# Mutating a nanobody at the helical face of a RelE/ParE family toxin

The surface covered by the nanobody is mostly helical, with a short strand and loop along one side. It combines aliphatic and aromatic side chains with polar ones, many of them acidic. It belongs to the target, a RelE/ParE family toxin from a type II toxin-antitoxin system of Oscillospiraceae.

Target sequence: MVYSVVVTDAAACDLDSILNYLVEQLHTPKAAVDLMTEYNEILDNLERYPYMFEESRISVRRKATYHKFLLGKYVGLYQVDETEKCVTIARIFHGSQNYQKYL

Starting nanobody: QWQLVESGGGLVQAGGSLRLSCTASGFDFDQYDYAWYRQTAGNEREWVAFIFPFDNTAYAKSVKGRFTISRDNAKNTVYLQMNSLKPEDTAVYYCATFDRKKKRGGKSLYWGQGTPVTVSS

Modelled complex:
């Protein structure tokens, strides 16, 4: 079974900000390219294996199921809609952020 | 159908210049990031240059200052201007796309077939 994978505007903006930070502030363009490559591979895997990544602790607090994947030092959060067979990438944060306040 | 076609490779003497082109079709060209990679025999593909939306660019250390990535949205084309070429730049050069949003379930990364570049000493 193949799921559709959709990226919210918020998650797309999160990724843009991270890439710009890596390139413009940290001057680490190879890191930005590697992160983009890994991100695309994760999204491709989620089409076939939507549950391959662990459930996030945020699920308990939000009374909603979120899964998380690691992307270097960043964390991506997503939900799975089994009825529509759709994975939705919700947000991408630095691993040290309190990302609950942004959901 | 999505397609990337590279052109402009060839044989050039060290110190010379080449301009590679990559024409994209079947995409909304403005909505993607583009990159150049290169590959020598027996090795994995090596990243060379990246162009983000709004024409922000990034380069591998080995080519910074010598190579320039750019794009022409009207022609759906990405360029790699390669100046001050060295024998170690000899490789097959590949154009690639990156899809940040994956809104339509398409592939998140798509490759061209490559264009060979040989730099003689």
């Amino acid at each position: 079974m193949v799921y559709s994978v959709v990226v919210t505007d918020a998650a797309a903006c999160d990724l843009d900000s991270i890439l710009n930070y890596l390139v413009e502030q940290l001057h680490t363009p190879k890191a930005a390219v590697d992160l983009m490559t890994e991100y695309n591979e994760i999204l491709d895997n989620l089409e076939r294996y939507p549950y391959m990544f662990e459930e996030s602790r945020i699920s308990v607090r939000r009374k909603a199921t979120y899964h998380k994947f690691l992307l270097g030092k960043y964390v991506g959060l997503y939900q799975v809609d089994e009825t529509e067979k759709c994975v939705t990438i919700a947000r991408i944060f630095h691993g040290s952020q309190n990302y609950q306040k942004y959901l | 159908q999505w397609q990337l076609v590279e052109s402009g490779g060839g044989l050039v003497q060290a110190g010379g210049s080449l301009r590679l082109s990559c024409t994209a079709s079947g995409f909304d060209f403005d909505q993607y990031d583009y990159a150049w990679y290169r590959q020598t025999a027996g090795n994995e593909r090596e990243w060379v240059a990246f162009i983000f939306p709004f024409d922000n660019t990034a380069y591998a250390k080995s080519v910074k200052g010598r190579f320039t990535i750019s794009r022409d949205n009207a022609k759906n084309t990405v360029y790699l201007q390669m100046n001050s070429l060295k024998p170690e730049d000899t490789a097959v050069y590949y154009c690639a796309t990156f899809d940040r949003k994956k809104k339509r379930g398409g592939k998140s990364l798509y490759w061209g077939q490559g264009t060979p570049v040989t730099v003689s000493s």

All structures and outcomes described here are computed, and none has been measured. Residues are numbered sequentially along each chain, without an antibody numbering scheme.

In the starting model, the binder's framework residue W47 and CDR2 residues F50, F52 and A58 cover target L19, V23, P29, K30 and V33. CDR3 meets target M36 and N40 through F98 and reaches acidic side chains through R100, K101 and K102. Each step mutates the best design so far, called the reference, and is compared with it.

## 1. S108D

S108D, in CDR3, lowers predicted affinity. The serine rests against target N40 and hydrogen-bonds to that residue's backbone and to target D44. With aspartate, the binder can no longer be placed reliably. A likely reason is that a hydroxyl donor has become a negative charge beside the acidic D44. The starting design remains the reference.

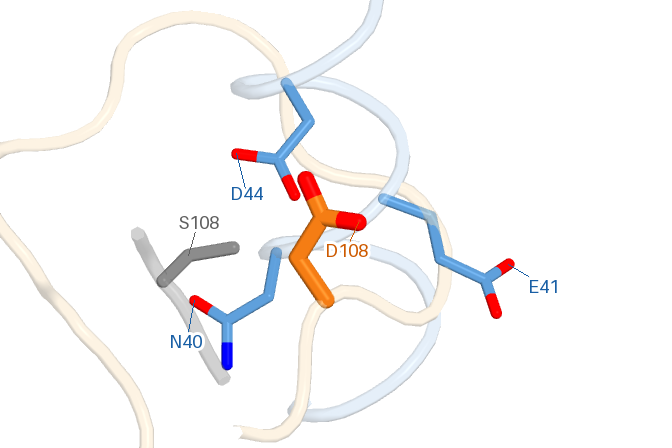
S108D laid onto the earlier pose, with the old side chain in gray, the new one in orange and target N40, E41 and D44 in blue. In every panel, a dashed line is a polar contact in that particular model; the text goes by what most predictions agree on, which may be fewer bonds.

## 2. F50W

With F50W in CDR2, the modelled interaction gets stronger. Phenylalanine contacts target V33, whereas tryptophan spans both V33 and M36, so the larger ring plausibly covers more of this hydrophobic patch. Elsewhere, binder F98 gains contact with target Y39 and binder L109 with target N40, although K101 loses its salt bridge to target D9. F50W is carried forward.

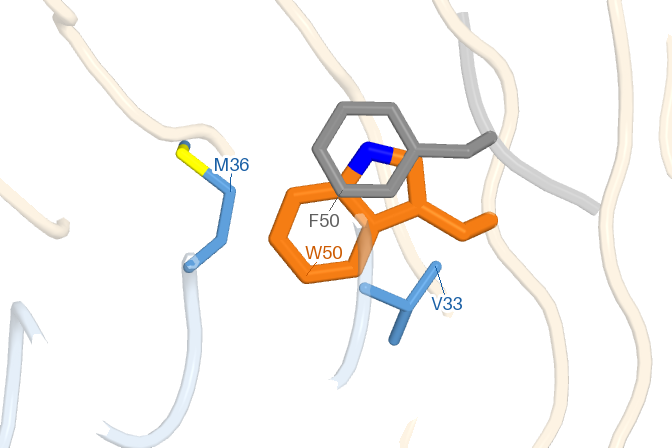
F50W beside target V33 and M36.

## 3. F52A + R100D

Predicted affinity is far lower for F52A + R100D. In the reference, F52 of CDR2 lies against target V23, P29, A32 and V33, while R100 of CDR3 forms a salt bridge with target D16 and touches L19. The variant has no dependable binding geometry. Removing the ring and reversing the charge could each be costly, and this step cannot separate them. Neither is kept.

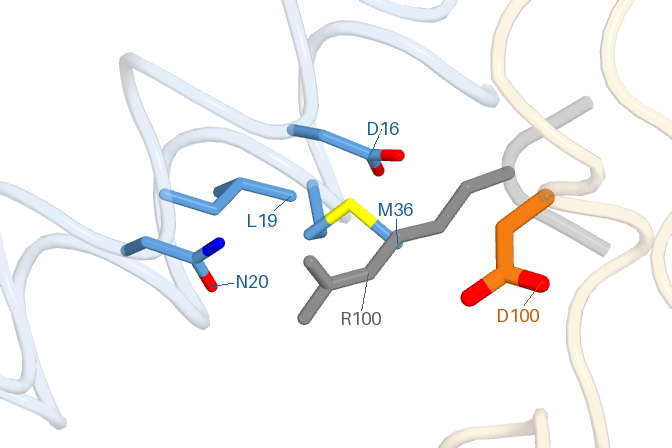
R100D superimposed on the earlier pose, near target D16, L19, N20 and M36.

## 4. R100K

R100K weakens the modelled interaction. Lysine retains the positive charge that pairs with target D16, yet the position of the binder becomes uncertain. Charge alone therefore seems insufficient. Arginine's longer reach and flat, hydrogen-bonding guanidinium group may be what lets it engage D16 while lying against target L19. The reference keeps its arginine.

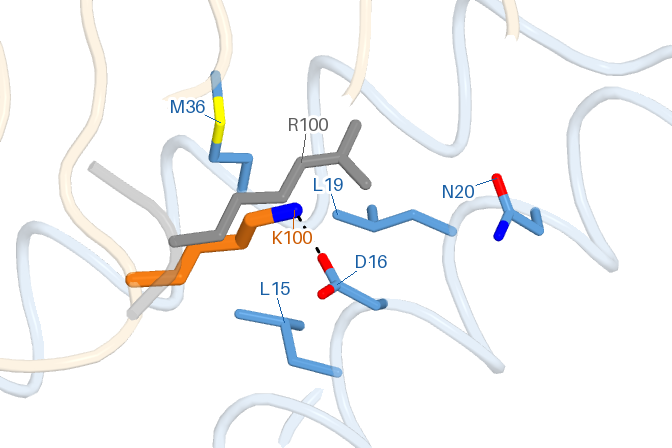
R100K among target L15, D16, L19, N20 and M36.

## 5. R100D

On its own, R100D makes the modelled interaction much weaker. A short acidic side chain replaces the salt-bridge partner of target D16, probably turning attraction into repulsion, and no reliable complex emerges. This mutation is thus sufficient for a loss like that in step 3, which leaves the separate effect of F52A unknown. The variant is discarded.

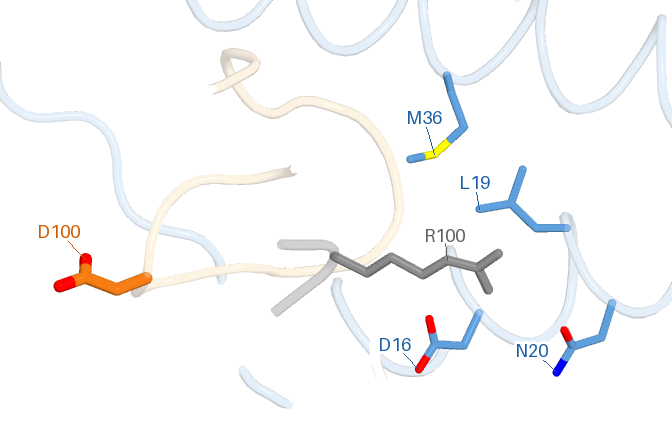
R100D laid onto the earlier pose, with target D16, L19, N20 and M36.

## 6. W50L + F54H

The CDR2 pair W50L + F54H leaves predicted affinity about the same. Leucine keeps contact with target V33 but gives up M36. Binder F54 only grazes target E24, and the histidine replacing it finds no consistent partner.

The binder also shifts. Its R100 gains a backbone hydrogen bond to target Y39 and its S108 engages target N40 and D44, while F52, N56 and F98 lose target A32, V23 and Y39, respectively. These exchanges may offset one another, so the result does not establish that leucine alone matches tryptophan. The reference stands.

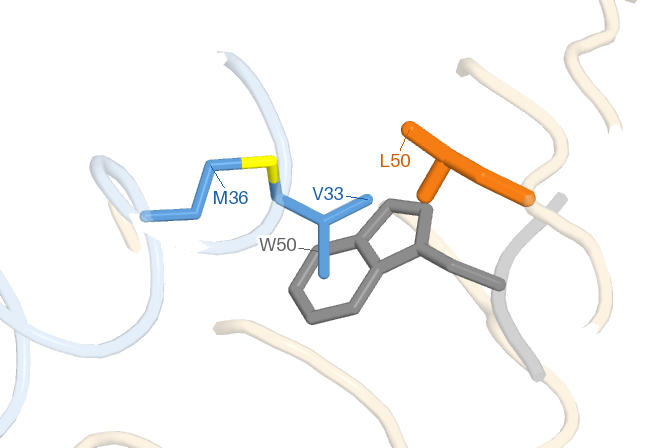
W50L next to target V33 and M36.

## 7. R100E

R100E brings a large drop in predicted affinity. Glutamate is longer than aspartate but likewise puts a negative charge where arginine pairs with target D16, and the prediction again settles on no clear arrangement. Both acids fare much worse than arginine and lysine more moderately so, which suggests that charge and shape both matter. R100 stays.

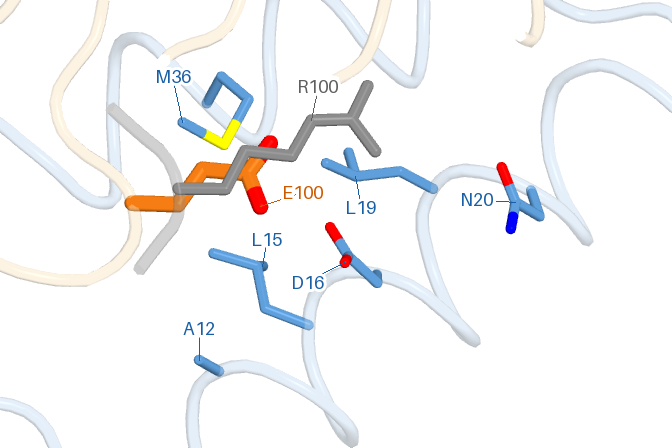
R100E with target A12, L15, D16, L19, N20 and M36.

## 8. N56H

After N56H in CDR2, the modelled interaction is essentially unchanged. Asparagine touches target V23, and histidine preserves this while also contacting and hydrogen-bonding to target E24. The added bond brings no clear benefit, perhaps because polar groups must give up water to pair with each other. The mutation is not retained.

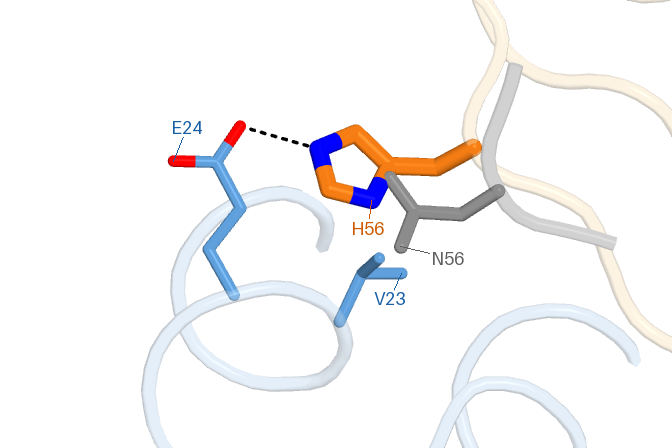
N56H alongside target V23 and E24.

## 9. L109F

L109F, late in CDR3, makes little difference to predicted affinity. Leucine and phenylalanine both lean on target N40, and elsewhere binder K102 loses contact with target V5. The ring finds no additional partner, and a polar asparagine presumably offers little reward for extra hydrophobic bulk. Leucine remains in the reference.

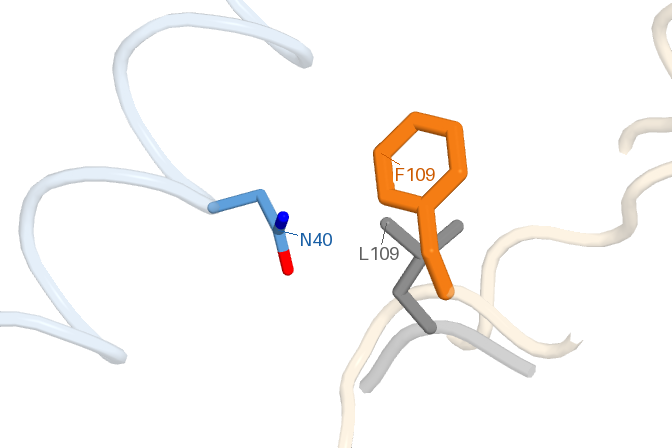
L109F beside target N40.

## 10. K101F

Predicted affinity holds roughly steady with K101F in CDR3. The lysine, whose salt bridge to target D9 is absent from this reference, contacts target A12, and phenylalanine does the same. That small contact appears to need neither a charge nor a ring. K101F is set aside.

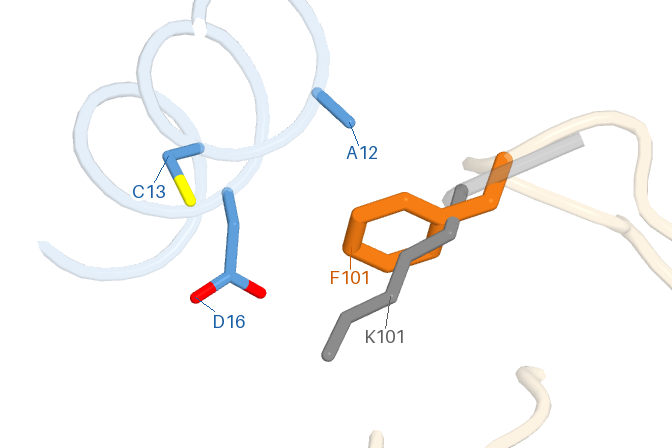
K101F near target A12, C13 and D16.

## 11. W50M + T57L

Combining W50M + T57L in CDR2 gives a weaker modelled interaction. In the reference, W50 covers target V33 and M36, while T57 just brushes target P29. The variant cannot be positioned with confidence. Flexible methionine may substitute poorly for the broad indole, or leucine may disturb the loop at position 57, but neither is tested alone. Both are dropped.

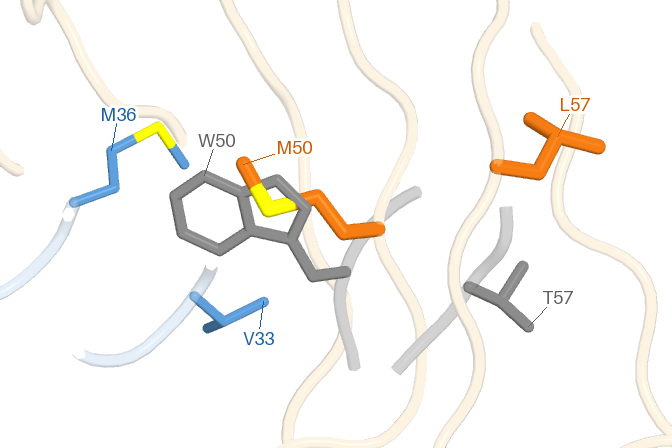
W50M + T57L, shown with target V33 and M36.

## 12. K102I

K102I, in CDR3, has no clear effect on predicted affinity. Lysine lies along V5 and V7 of the target's strand, whereas isoleucine makes no lasting contact. Other CDR3 residues may compensate: R100 hydrogen-bonds to target N20, K107 forms a salt bridge with target D44, and F98 trades target N40 for L15. The reference is unchanged.

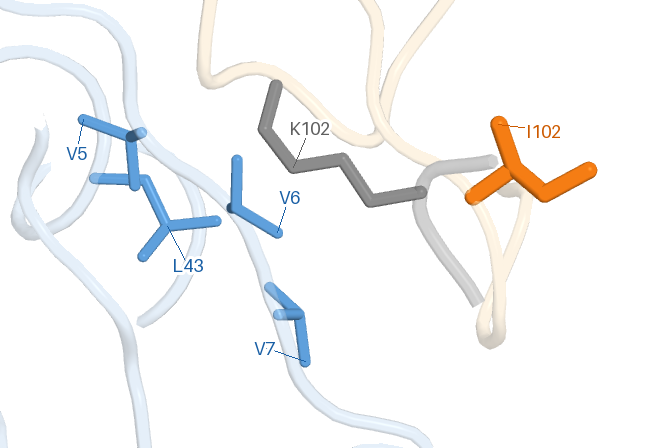
K102I with target V5, V6, V7 and L43.

## 13. D33Y

D33Y, in CDR1, raises predicted affinity. The binder's aspartate scarcely reaches target M36, but tyrosine settles against target L15, L19 and M36 and hydrogen-bonds to D16. Its chemistry seems well matched to this site, offering a ring to the hydrophobic side chains and a hydroxyl to the acid while removing a negative charge.

In CDR2, F52 gains contact with target L19, P53 meets target D16, and N56 hydrogen-bonds to target N20. Binder L109 loses target N40. This design, carrying D33Y + F50W, becomes the reference.

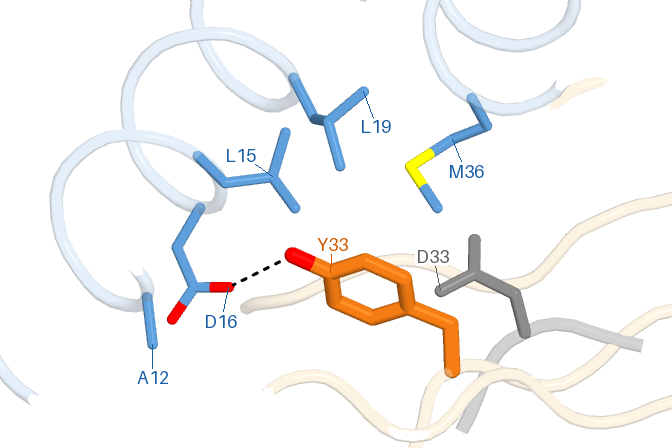
D33Y among target A12, L15, D16, L19 and M36.

## 14. P53V

The modelled interaction strengthens with P53V in CDR2. Proline and valine both sit against target D16, so the direct contact does not explain the gain. Releasing proline's backbone constraint may let the loop adjust. Binder F54 now touches target D16, N56 rests on target N20 in place of hydrogen-bonding to it, and F52 leaves target A32. P53V joins the reference.

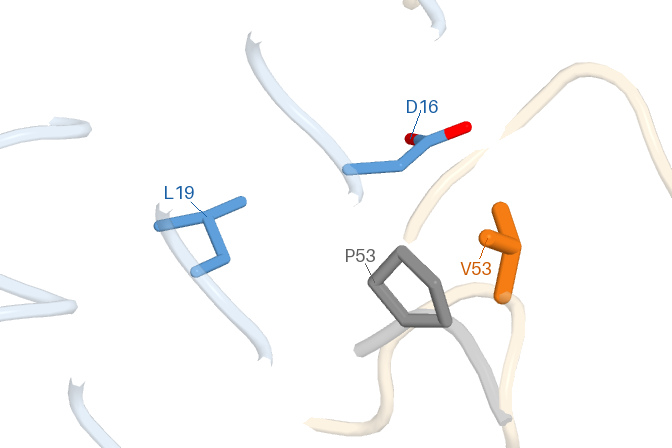
P53V next to target D16 and L19.

## 15. Y33H

Y33H leaves predicted affinity much lower. Histidine only skims target D16, L19 and M36, without tyrosine's hydrogen bond to D16 or its contact with L15. The smaller, more polar ring is probably unable to fill the site. CDR2 also rearranges, losing contacts with target D16 and N20 and gaining others with L19, V23 and E24. Tyrosine is retained.

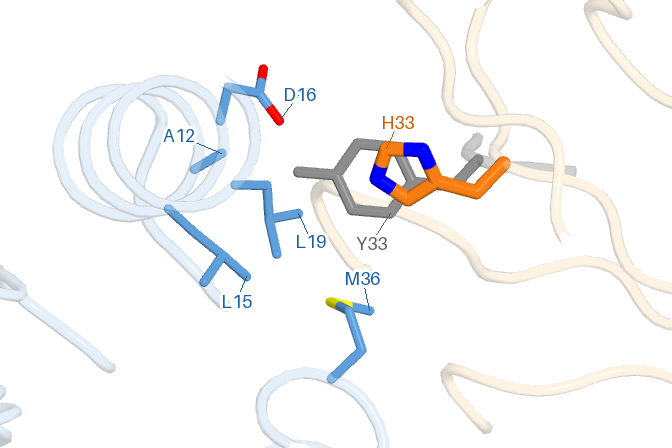
Y33H with target A12, L15, D16, L19 and M36.

## 16. N56F + K101I

For N56F + K101I, predicted affinity is higher. In CDR2, asparagine contacts target N20 and E24, and phenylalanine extends this to the hydrophobic L19 and V23. In CDR3, isoleucine gives up the salt bridge that K101 makes with target D9 in this reference and only lightly touches V7 and A12.

Binder K103 takes over the bridge to D9 and hydrogen-bonds to the backbone of target V7. Binder K102 gains contact with V7 but loses its salt bridge to target E47, and F54 withdraws from target D16 and N20. Either the new aromatic packing or the rearranged CDR3 could account for the gain, and both mutations are carried forward.

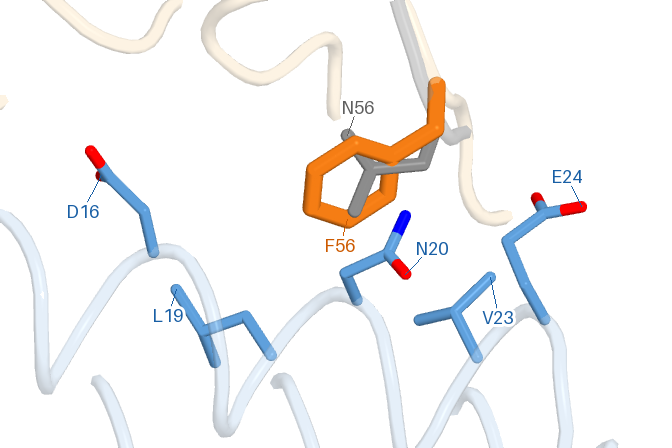
N56F alongside target D16, L19, N20, V23 and E24.

## 17. Y33H

Repeated on the new reference, Y33H makes the modelled interaction far weaker. Histidine retains target M36 but loses L15, L19 and the hydrogen bond to D16. Binder V53 also parts from D16, and K103 loses its bonds to target V7 and D9. A large loss in both backgrounds supports the inference that tyrosine's size and hydroxyl suit this site. The reference keeps Y33.

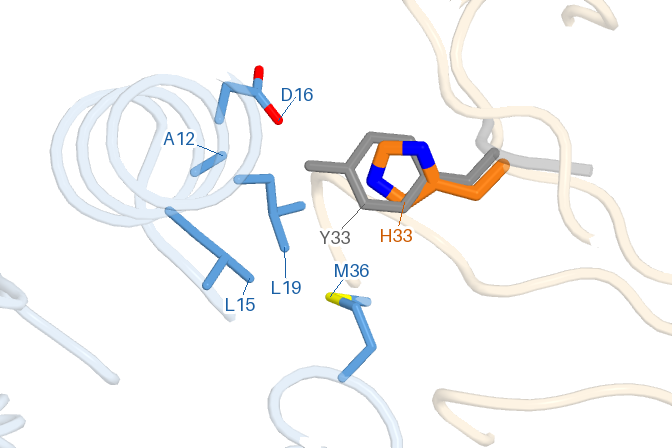
Y33H near target A12, L15, D16, L19 and M36.

## The final design and the target's preferences

The best design overall is that of step 16, which carries D33Y + F50W + P53V + N56F + K101I. Its predicted affinity is far higher than that of the starting nanobody, and its interface is modelled with confidence.

Final nanobody: QWQLVESGGGLVQAGGSLRLSCTASGFDFDQYYYAWYRQTAGNEREWVAWIFVFDFTAYAKSVKGRFTISRDNAKNTVYLQMNSLKPEDTAVYYCATFDRIKKRGGKSLYWGQGTPVTVSS

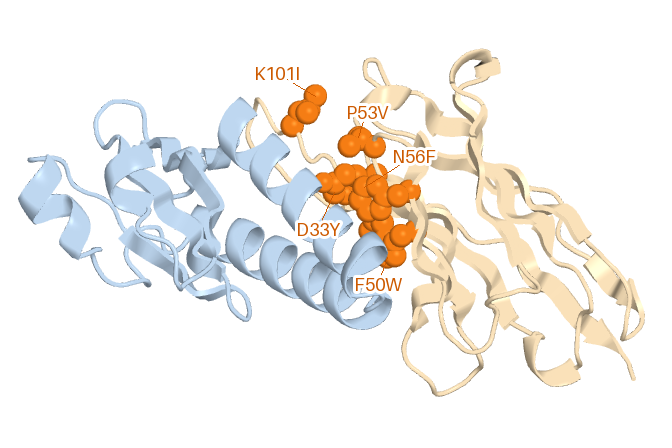
The whole final complex, with the target in pale blue, the binder in pale orange and the side chains that differ from the start as orange spheres.

The predictions favor aromatic cover over the target's hydrophobic helical face. Binder Y33 lies on target L15, L19 and M36, and W50 on target V33 and M36. Binder F56 spans target L19, N20, V23 and E24, although its benefit is seen only together with I101. The binder's original W47, F52, A58 and F98 complete this surface, and valine is preferred to proline at position 53.

The target's acids are met by hydrogen-bond donors and positive charges. Target D16 is central, accepting a hydrogen bond from Y33 and a salt bridge from R100. Beside the helices, binder K102 and K103 hydrogen-bond to the backbone of target V7, and K103 pairs with target D9.

The predictions disfavor acids at binder positions 100 and 108, lysine in place of R100, histidine in place of Y33, and the combination W50M + T57L. Hydrophobic substitutions that reach no new target surface, as in K101F, K102I and L109F, bring no predicted gain.